# Reshaping a Nanobody Against BetI, One Mutant at a Time

The target is the transcriptional regulator BetI from a Paracoccaceae bacterium, and the binder is a nanobody; both are numbered sequentially along the chains shown.

Target sequence: MFETMRHLLRILRATHKQYLEFAFHPKDRLLAIFDAHFDPKFFTPQHCSFWVQFWSVAPYSAHLERLHRINQSRVKSHFHAELAPLVPAPFCETMRRILQSYLDGVWLSVAQSDREMDPQHARQEARVLIELVLSKEFGGSI

Starting nanobody, the first baseline: DVQLQASGGGSVQAGGSLRLSCVASQNISSIYHLGWYRQVPGSQRERVALIGDDTTKYAGSVEGRFTISRDNAKNSIYLQMNNLKPEDSAVYYCRALEGDDYWGQGTQVTVSS

In silico complex, binder last:
């Protein structure tokens, strides 16, 4: 599990960098985080189920727990970096939590279903959520 | 697996125009990461034009002269190149990012002074 997780995290990081090459505006950079996680390499019942198993066993293994903390910190930092120019500072952590909870919930739903979710449908939902997070009702836009 | 077929290159005098085409083997309506790159021998491949959903981005050296577009019904992307200069001479490659990173085989553009 440990070496497999390290490998998947390396591929996820490289995939995120590829999607950032297509980000034209600040909110596109935020969407690139979702694009990487919804990439067909990861967005399958098999890979999502493996992540859920990792989440469940990580608290009971020092090596897996450390790897989990590193990944959580990395994902949090990516969301923070892209949200910082888009929302007022007092709302940044709340908006990050909303976006990251959506992302984790989508993977959990895929893991619990023998039906594949369409990556483009998930991407469109992420786009809607981003627009809501950036609206005047939840924060500011730049 | 996406196969990309680039075409439309050729030789042209400076100031002339060319239109590059790239045809995909499958439906591109759901592909949001498409573009054109170019490479001269001995140099790195460089980004020329990118097209996302409804937005386009261009390298500074081609902005105002080149236009990227897509036709989802024909599974194609295009690069209209106007007012060509000798420094635009290169092999042009189309790119699609959809699960994997797919590249066309390239099409040569040669601009004579």
């Amino acid at each position: 599990m440990f070496e497999t997780m390290r490998h998947l995290l390396r591929i996820l990081r490289a995939t995120h960098k590829q999607y950032l090459e297509f980000a034209f505006h600040p909110k596109d950079r935020l969407l690139a985080i979702f694009d990487a996680h919804f990439d067909p390499k990861f967005f399958t019942p098999q890979h999502c189920s493996f992540w859920v198993q990792f989440w469940s066993v990580a608290p009971y293994s020092a090596h897996l727990e450390r790897l989990h903390r590193i990944n959580q910190s990395r994902v949090k930092s990516h969301f923070h970096a892209e949200l910082a120019p888009l929302v007022p500072a007092p709302f940044c952590e709340t908006m990050r939590r909303i976006l990251q909870s959506y992302l984790d919930g989508v993977w959990l739903s895929v893991a619990q279903s023998d039906r594949e979710m369409d990556p483009q449908h998930a991407r469109q939902e992420a786009r809607v959520l981003i627009e809501l997070v950036l609206s005047k009702e939840f924060g500011g836009s730049i | 697996d996406v196969q990309l077929q680039a075409s439309g290159g050729g030789s042209v005098q400076a100031g002339g125009s060319l239109r590059l085409s790239c045809v995909a083997s499958q439906n591109i309506s759901s592909i949001y990461h498409l573009g054109w790159y170019r490479q001269v021998p001995g140099s790195q491949r460089e980004r020329v034009a990118l097209i996302g959903d409804d937005t386009t981005k261009y390298a500074g050296s081609v902005e105002g002269r080149f236009t990227i577009s897509r036709d989802n019904a024909k599974n194609s992307i295009y690069l209209q190149m106007n007012n060509l200069k000798p420094e635009d001479s290169a092999v042009y490659y189309c790119r699609a990012l959809e699960g994997d990173d797919y590249w066309g085989q390239g099409t040569q553009v040669t601009v004579s002074s």

Every structure and every binding effect described here is computed, not measured in a laboratory.

## 1. Leucine 97 to asparagine

What happens when leucine 97, in the nanobody's CDR3, becomes asparagine? The mutation is predicted to weaken binding, so the baseline stays as it is. Leu97 packs against the target's Gln18, Tyr19 and Phe22, on one of its helices. The mutant has no reliably modelled placement, so Asn97's contacts can't be read. A likely reason for the loss is that asparagine is too polar to replace leucine beside two aromatic rings.

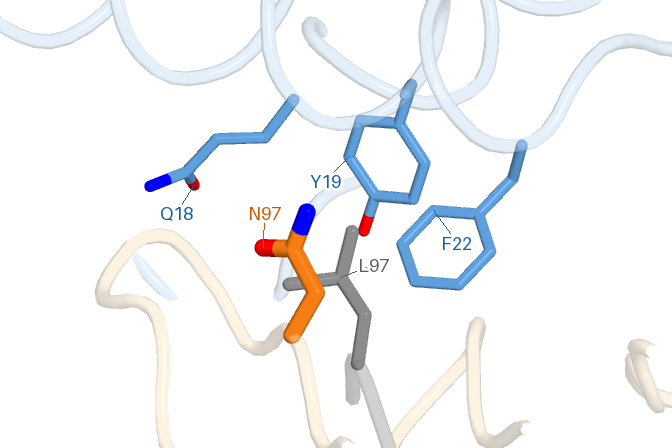
Leucine 97 (gray) to asparagine (orange), with the target's Gln18, Tyr19 and Phe22 in blue. Dashes in these pictures mark polar contacts in a single prediction; a bond that most other predictions lack is treated as absent in the text.

## 2. Histidine 33 to tyrosine

Can histidine 33 in CDR1 give way to tyrosine? The swap is predicted to be harmless but brings no gain, and the baseline is kept. His33 packs on the target's Tyr19 and Phe22 and hydrogen-bonds to its Asp35. The model gives no dependable position for Tyr33, so whether those contacts survive is unknown. Tyrosine is also aromatic and able to hydrogen-bond, which may be why it is tolerated.

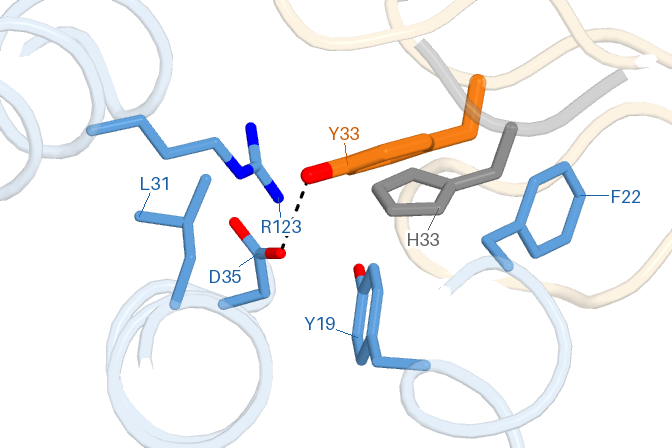
Histidine 33 to tyrosine, near the target's Tyr19, Phe22, Leu31, Asp35 and Arg123.

## 3. Isoleucine 51 to valine, with threonine 55 to leucine

Do two small changes in CDR2, isoleucine 51 to valine and threonine 55 to leucine, improve the fit? Computed binding goes down, and the baseline does not change. In the baseline, Ile51 only grazes the target's Phe24, while Thr55 sits at the edge of Phe24 and His25. The mutant's placement is too uncertain to show new contacts. Nothing here explains the loss or says which mutation causes it.

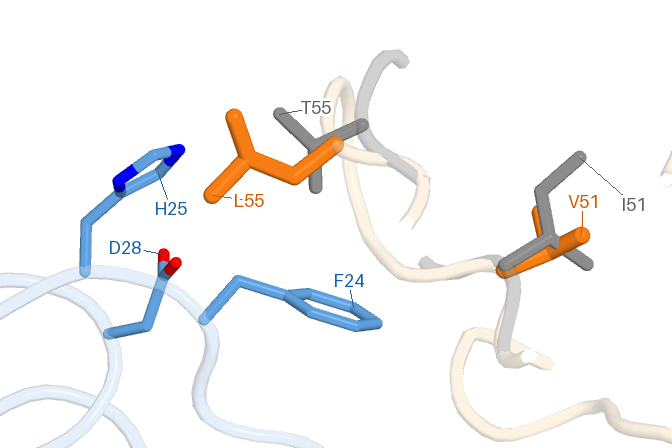
Threonine 55 to leucine and isoleucine 51 to valine, laid onto the baseline's pose, with the target's Phe24, His25 and Asp28.

## 4. Leucine 50 to valine

Is a shorter side chain better at position 50 in CDR2, where leucine becomes valine? This mutation is predicted to strengthen binding by a large margin, and the mutant becomes the new baseline. Val50 still packs on the target's Phe22 and Phe24, just as Leu50 did. Around it, Tyr32 gains a hydrogen bond to the target's Arg127, while the side chains of Tyr37 and Arg47 bond to the backbone of Glu21 and Ala23. Asp53, however, loses its salt bridges with the target's Arg123 and Arg127. Valine may simply fill less space while staying greasy, letting the neighbors resettle.

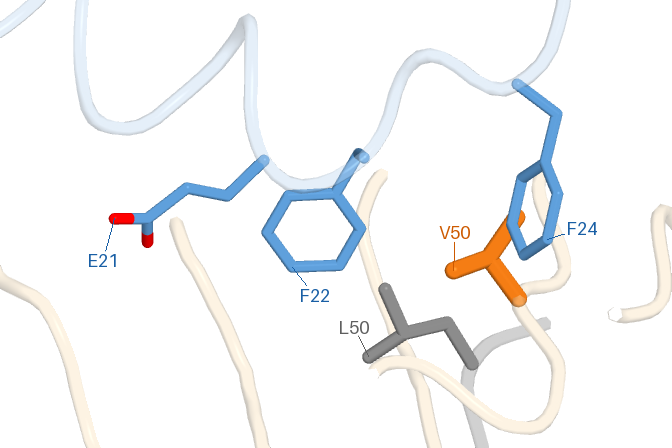
Leucine 50 to valine, beside the target's Glu21, Phe22 and Phe24.

## 5. Tyrosine 32 to threonine, with aspartate 53 to leucine

What if tyrosine 32 in CDR1 shrinks to threonine while aspartate 53 in CDR2 becomes leucine? Together they are predicted to stabilize the complex, and both are carried forward. The contacts hardly advertise it. Tyr32 packs on the target's Arg123 and Arg127 and hydrogen-bonds to Arg127, whereas Thr32 makes only slight contact with Gln120 and Arg123. At position 53, both the old and new side chains just brush Gln120. The binder's Arg47 does gain packing on Phe22, but that is thin evidence for a cause, and the two mutations can't be separated.

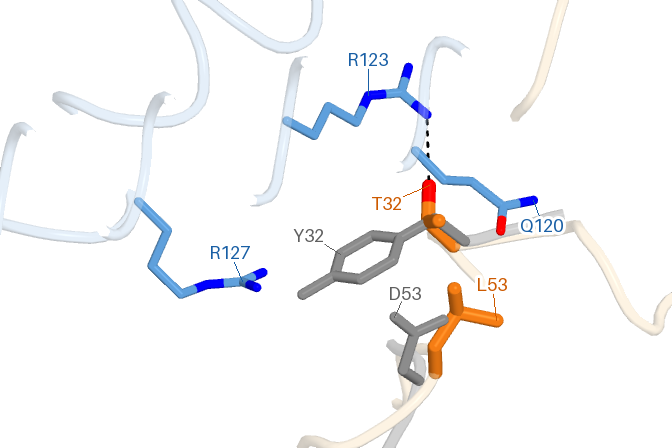
Tyrosine 32 to threonine and aspartate 53 to leucine, near the target's Gln120, Arg123 and Arg127.

## 6. Threonine 32 to valine, with arginine 95 to lysine

Can threonine 32 become valine while arginine 95, in CDR3, becomes lysine? The pair is predicted to be very harmful, and the baseline stands. Arg95 packs on the target's Glu21 and Phe22 and forms a salt bridge with Glu21; Thr32 touches Gln120 and Arg123 only lightly. Neither replacement has a trustworthy modelled position. Lysine keeps the positive charge, so charge alone doesn't account for the drop, and the blame can't be divided between the two.

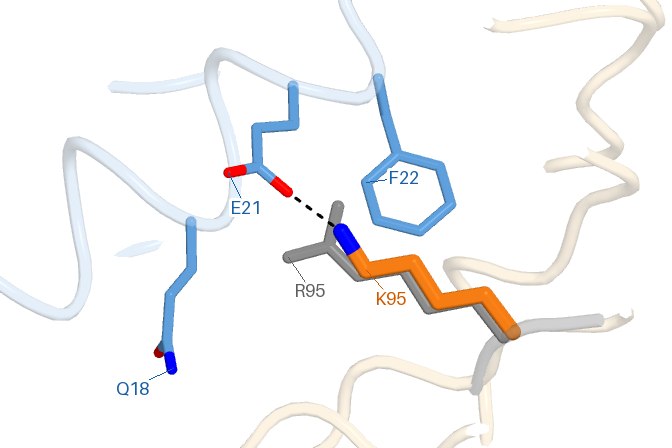
Arginine 95 to lysine, with the target's Gln18, Glu21 and Phe22.

## 7. Tyrosine 58 to leucine, with glycine 99 to tryptophan

Would a large aromatic ring help at position 99 in CDR3, with glycine becoming tryptophan and tyrosine 58 in CDR2 becoming leucine? The double mutant is predicted to destabilize the complex severely, and it is dropped. Position 58 makes the same faint contact with the target's Phe24 either way. Gly99's backbone hydrogen-bonds to Asp39 and Lys41; Trp99 loses those bonds and packs on Asp39, Pro40 and Pro119 instead. Elsewhere, Lys57 loses its salt bridge with Asp28, Arg47 its packing on Phe22 and Asp101 its packing on Gln18. Tryptophan's bulk plausibly disturbs the fit, though the mutations were not tested apart.

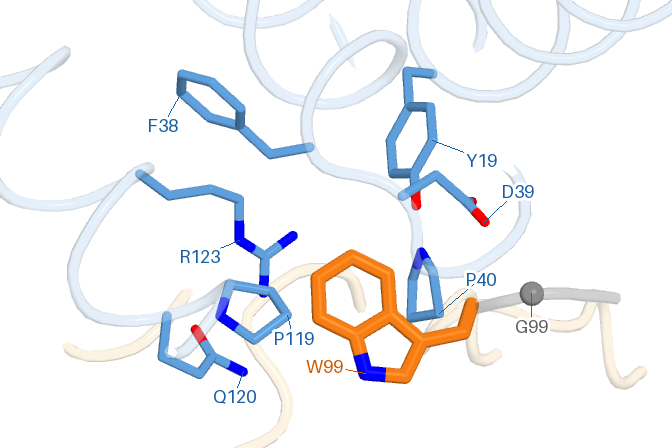
Glycine 99 to tryptophan, near the target's Tyr19, Phe38, Asp39, Pro40, Pro119, Gln120 and Arg123.

## 8. Glycine 52 to valine

Does giving glycine 52 in CDR2 a side chain, that of valine, change anything? It is expected to enhance affinity greatly, and the mutant becomes the baseline. Gly52 has no steady contact with the target, while Val52 packs on Phe22. Next door, Leu53 now packs on the target's Arg123, Gln124 and Arg127. A modest greasy side chain probably suits the space beside the phenylalanine.

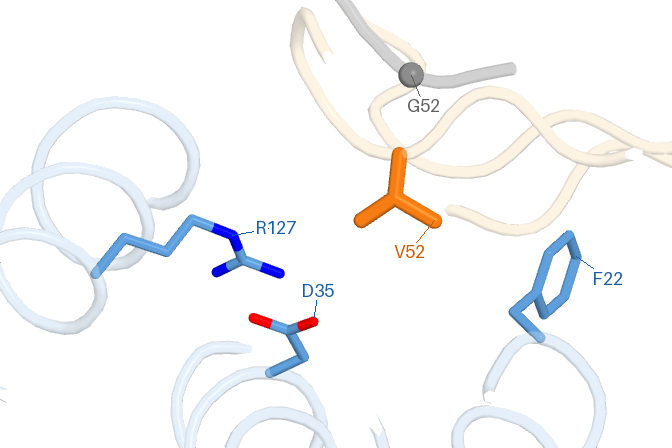
Glycine 52 to valine, near the target's Phe22, Asp35 and Arg127.

## 9. Leucine 34 to phenylalanine

Is there any benefit in enlarging leucine 34, in CDR1, to phenylalanine? Computed binding barely moves, so the baseline remains. Both side chains merely skim the target's Phe22. Val52 loses its packing on that same phenylalanine, yet the prediction registers no clear cost. With so little contact at position 34, a neutral result is unsurprising.

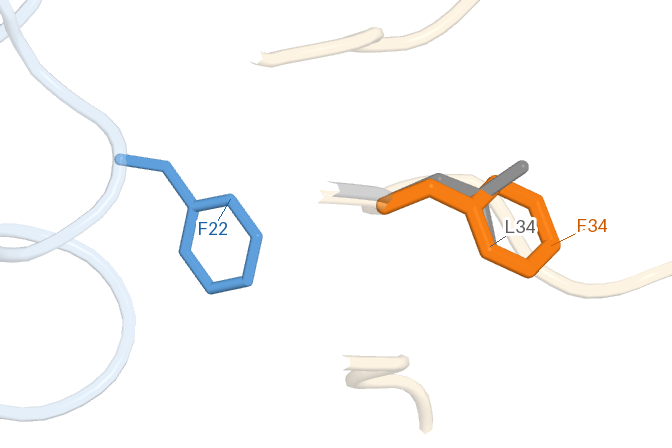
Leucine 34 to phenylalanine, beside the target's Phe22.

## 10. Threonine 32 to tyrosine, with valine 52 to tyrosine

What if threonine 32 and valine 52 both become tyrosine? The pair is predicted to weaken binding, and the baseline is retained. Thr32 now packs on the target's Gln120 and hydrogen-bonds to Arg123; Tyr32 keeps the packing but not the bond. Val52's packing on Phe22 gives way to Tyr52 packing on, and hydrogen-bonding to, Asp35. His33 also picks up packing on Arg123. Trading a greasy contact for a polar one may be a poor exchange here, but either mutation could be responsible.

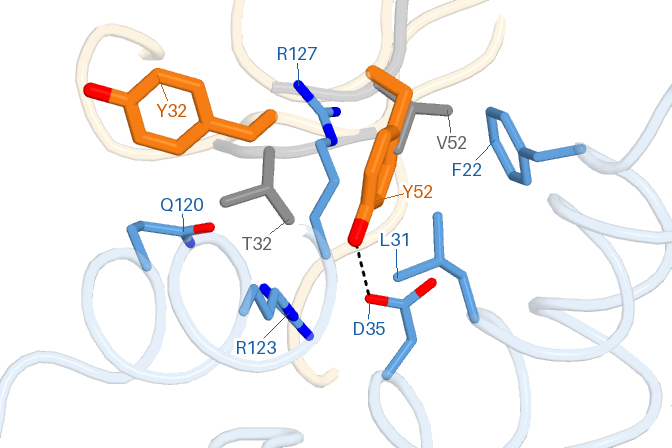
Valine 52 and threonine 32 both to tyrosine, near the target's Phe22, Leu31, Asp35, Gln120, Arg123 and Arg127.

## 11. Threonine 32 to serine, with lysine 57 to arginine

Do two conservative changes, threonine 32 to serine and lysine 57 to arginine in CDR2, matter? Together they are predicted to be harmless, with no clear gain, so the baseline stays. Ser32 keeps the hydrogen bond to the target's Arg123, packing there rather than on Gln120. Arg57 holds the salt bridge with Asp28 and still packs on Phe24 and His25. Asp54 and Thr55 gain polar links to Arg127, while Arg47 loses its packing on Phe22. Preserved polarity and charge fit the flat result.

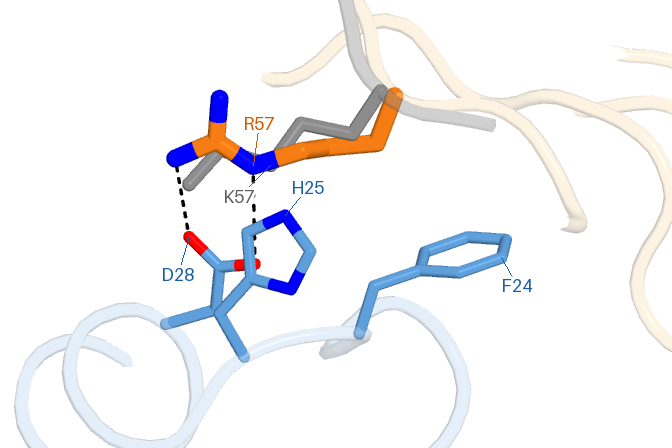
Lysine 57 to arginine, near the target's Phe24, His25 and Asp28.

## 12. Leucine 53 to asparagine, with lysine 57 to arginine

What changes when lysine 57 to arginine comes with leucine 53 to asparagine instead? Computed binding goes down sharply, and the mutant is set aside. Leu53 packs on the target's Gln120, Arg123, Gln124 and Arg127; Asn53 packs only on Arg123 and hydrogen-bonds to Tyr19. Arg57 keeps its salt bridge with Asp28, adds one with Asp35 and hydrogen-bonds to the backbone of Phe22. Arg47 again loses its packing on Phe22. Arginine 57 was tolerated alongside serine 32, so the loss of leucine's greasy surface is the likelier culprit, though not a proven one.

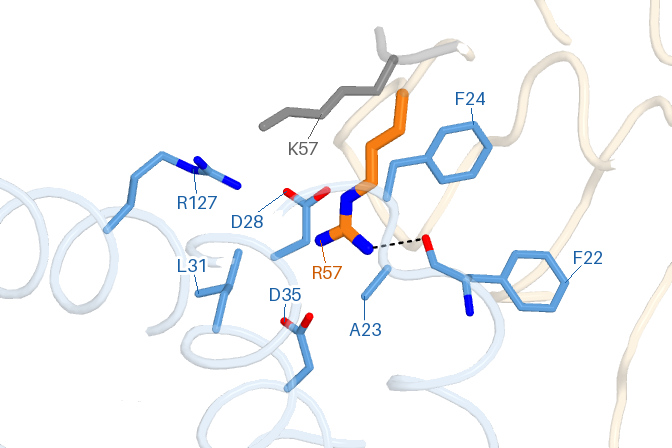
Lysine 57 to arginine, near the target's Phe22, Ala23, Phe24, Asp28, Leu31, Asp35 and Arg127.

## 13. Glycine 99 to valine

Can glycine 99 carry a smaller side chain, valine, on its own? The mutation is predicted to be harmful, and the baseline holds. Yet Val99 keeps the backbone hydrogen bonds to the target's Asp39 and Lys41 and adds packing on Pro40. Val52, Asp54 and Thr55 all gain polar links to Arg127, and only Lys57's packing on His25 disappears. These contacts don't explain the loss.

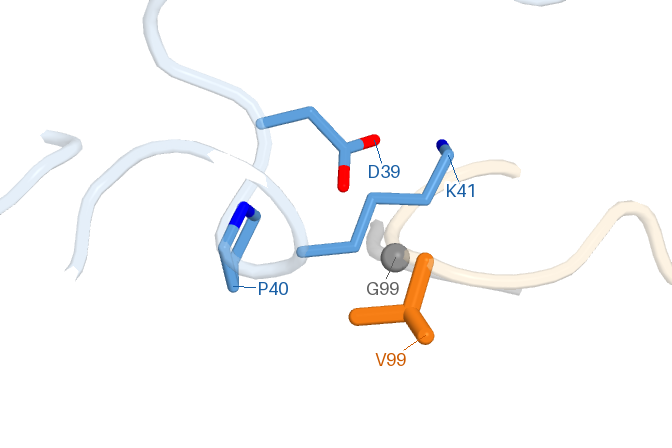
Glycine 99 to valine, beside the target's Asp39, Pro40 and Lys41.

## 14. Valine 52 to phenylalanine, with glutamate 98 to phenylalanine

How does the interface take two phenylalanines, replacing valine 52 and, in CDR3, glutamate 98? Badly: the pair is predicted to weaken binding by a wide margin, and the baseline survives. Phe52 leaves the target's Phe22 and packs on Asp28. Glu98 packs on Pro40 and forms a salt bridge with Arg123; Phe98 packs on Pro40, Pro119 and Arg123 but cannot form that bridge. Leu53 also loses its packing on Gln120 and Gln124. The missing negative charge may contribute, but the two mutations remain entangled.

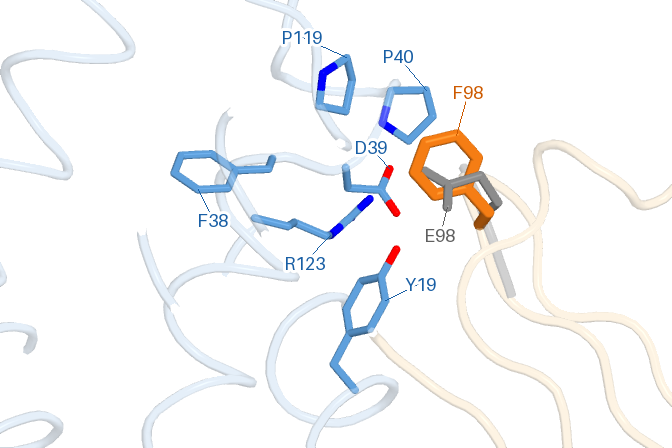
Glutamate 98 to phenylalanine, near the target's Tyr19, Phe38, Asp39, Pro40, Pro119 and Arg123.

## 15. Threonine 32 to arginine

What does a positive charge do at position 32, with threonine becoming arginine? It is expected to reduce affinity, so the baseline is unchanged. Thr32's packing on the target's Gln120 and hydrogen bond to Arg123 shrink to light touches from Arg32. Leu53 loses packing on Gln124, and Lys57 on Asp28. Placing arginine near another arginine probably invites repulsion.

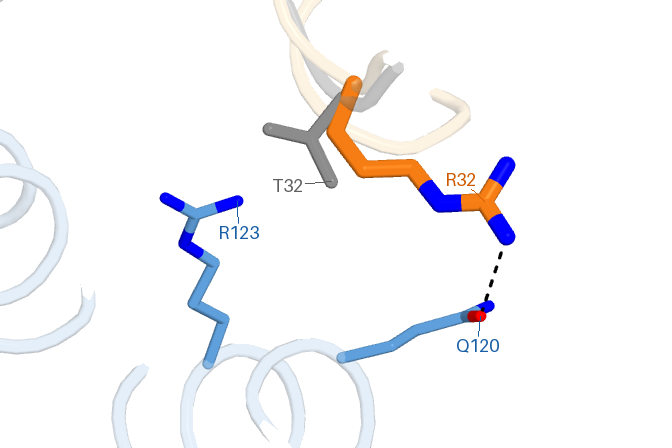
Threonine 32 to arginine, near the target's Gln120 and Arg123.

## 16. Arginine 95 to tyrosine

Can tyrosine stand in for arginine 95? The mutation is predicted to destabilize the complex strongly, and the baseline is kept. Tyr95 still packs on the target's Phe22 but loses Glu21, both the packing and the salt bridge. The whole pose shifts: Val52 and Leu53 move onto Tyr19, Thr32 loses its contacts with Gln120 and Arg123, and His33 loses its hydrogen bond to Asp35. Tyrosine has no positive charge to pair with Glu21, a plausible root of the trouble.

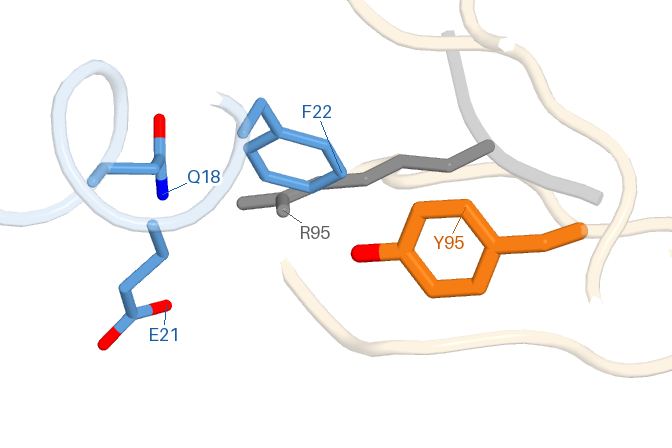
Arginine 95 to tyrosine, near the target's Gln18, Glu21 and Phe22.

## The final design

The best design is the mutant from section 8, with threonine 32, valine 50, valine 52 and leucine 53. It is predicted to bind far more strongly than the starting nanobody.

Final nanobody sequence: DVQLQASGGGSVQAGGSLRLSCVASQNISSITHLGWYRQVPGSQRERVAVIVLDTTKYAGSVEGRFTISRDNAKNSIYLQMNNLKPEDSAVYYCRALEGDDYWGQGTQVTVSS

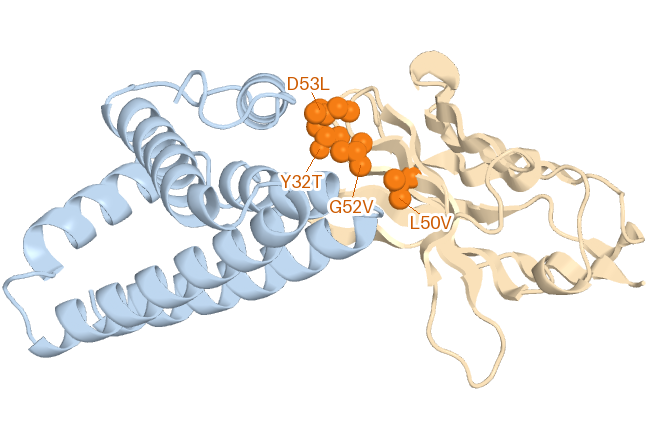
The whole final complex, with the target in pale blue, the nanobody in pale orange and the changed side chains as orange spheres.

## What this target wants from a binder

The predictions favor compact, greasy side chains facing the target's Phe22 and Phe24. Valine does well at positions 50 and 52, and leucine 97 is better kept than made polar. Aromatic replacements at 52 appear only in losing pairs, so caution there is sensible but unproven.

Charge matters around that patch. Arginine 95, facing Glu21, is the side chain to keep: tyrosine fails alone, and lysine fails in a pair. A positive residue at 57 suits Asp28, and glutamate 98 pairs with Arg123, though its replacement was tested only alongside another mutation.

Near Arg123, position 32 favors a small polar residue such as threonine, with serine tolerated in a pair, and arginine is best avoided. Leucine at 53 can lie against the target's arginines and glutamines; asparagine there looks costly, with some doubt because lysine 57 changed too. Finally, glycine 99 is best left bare, since valine alone and tryptophan in a pair both lose ground.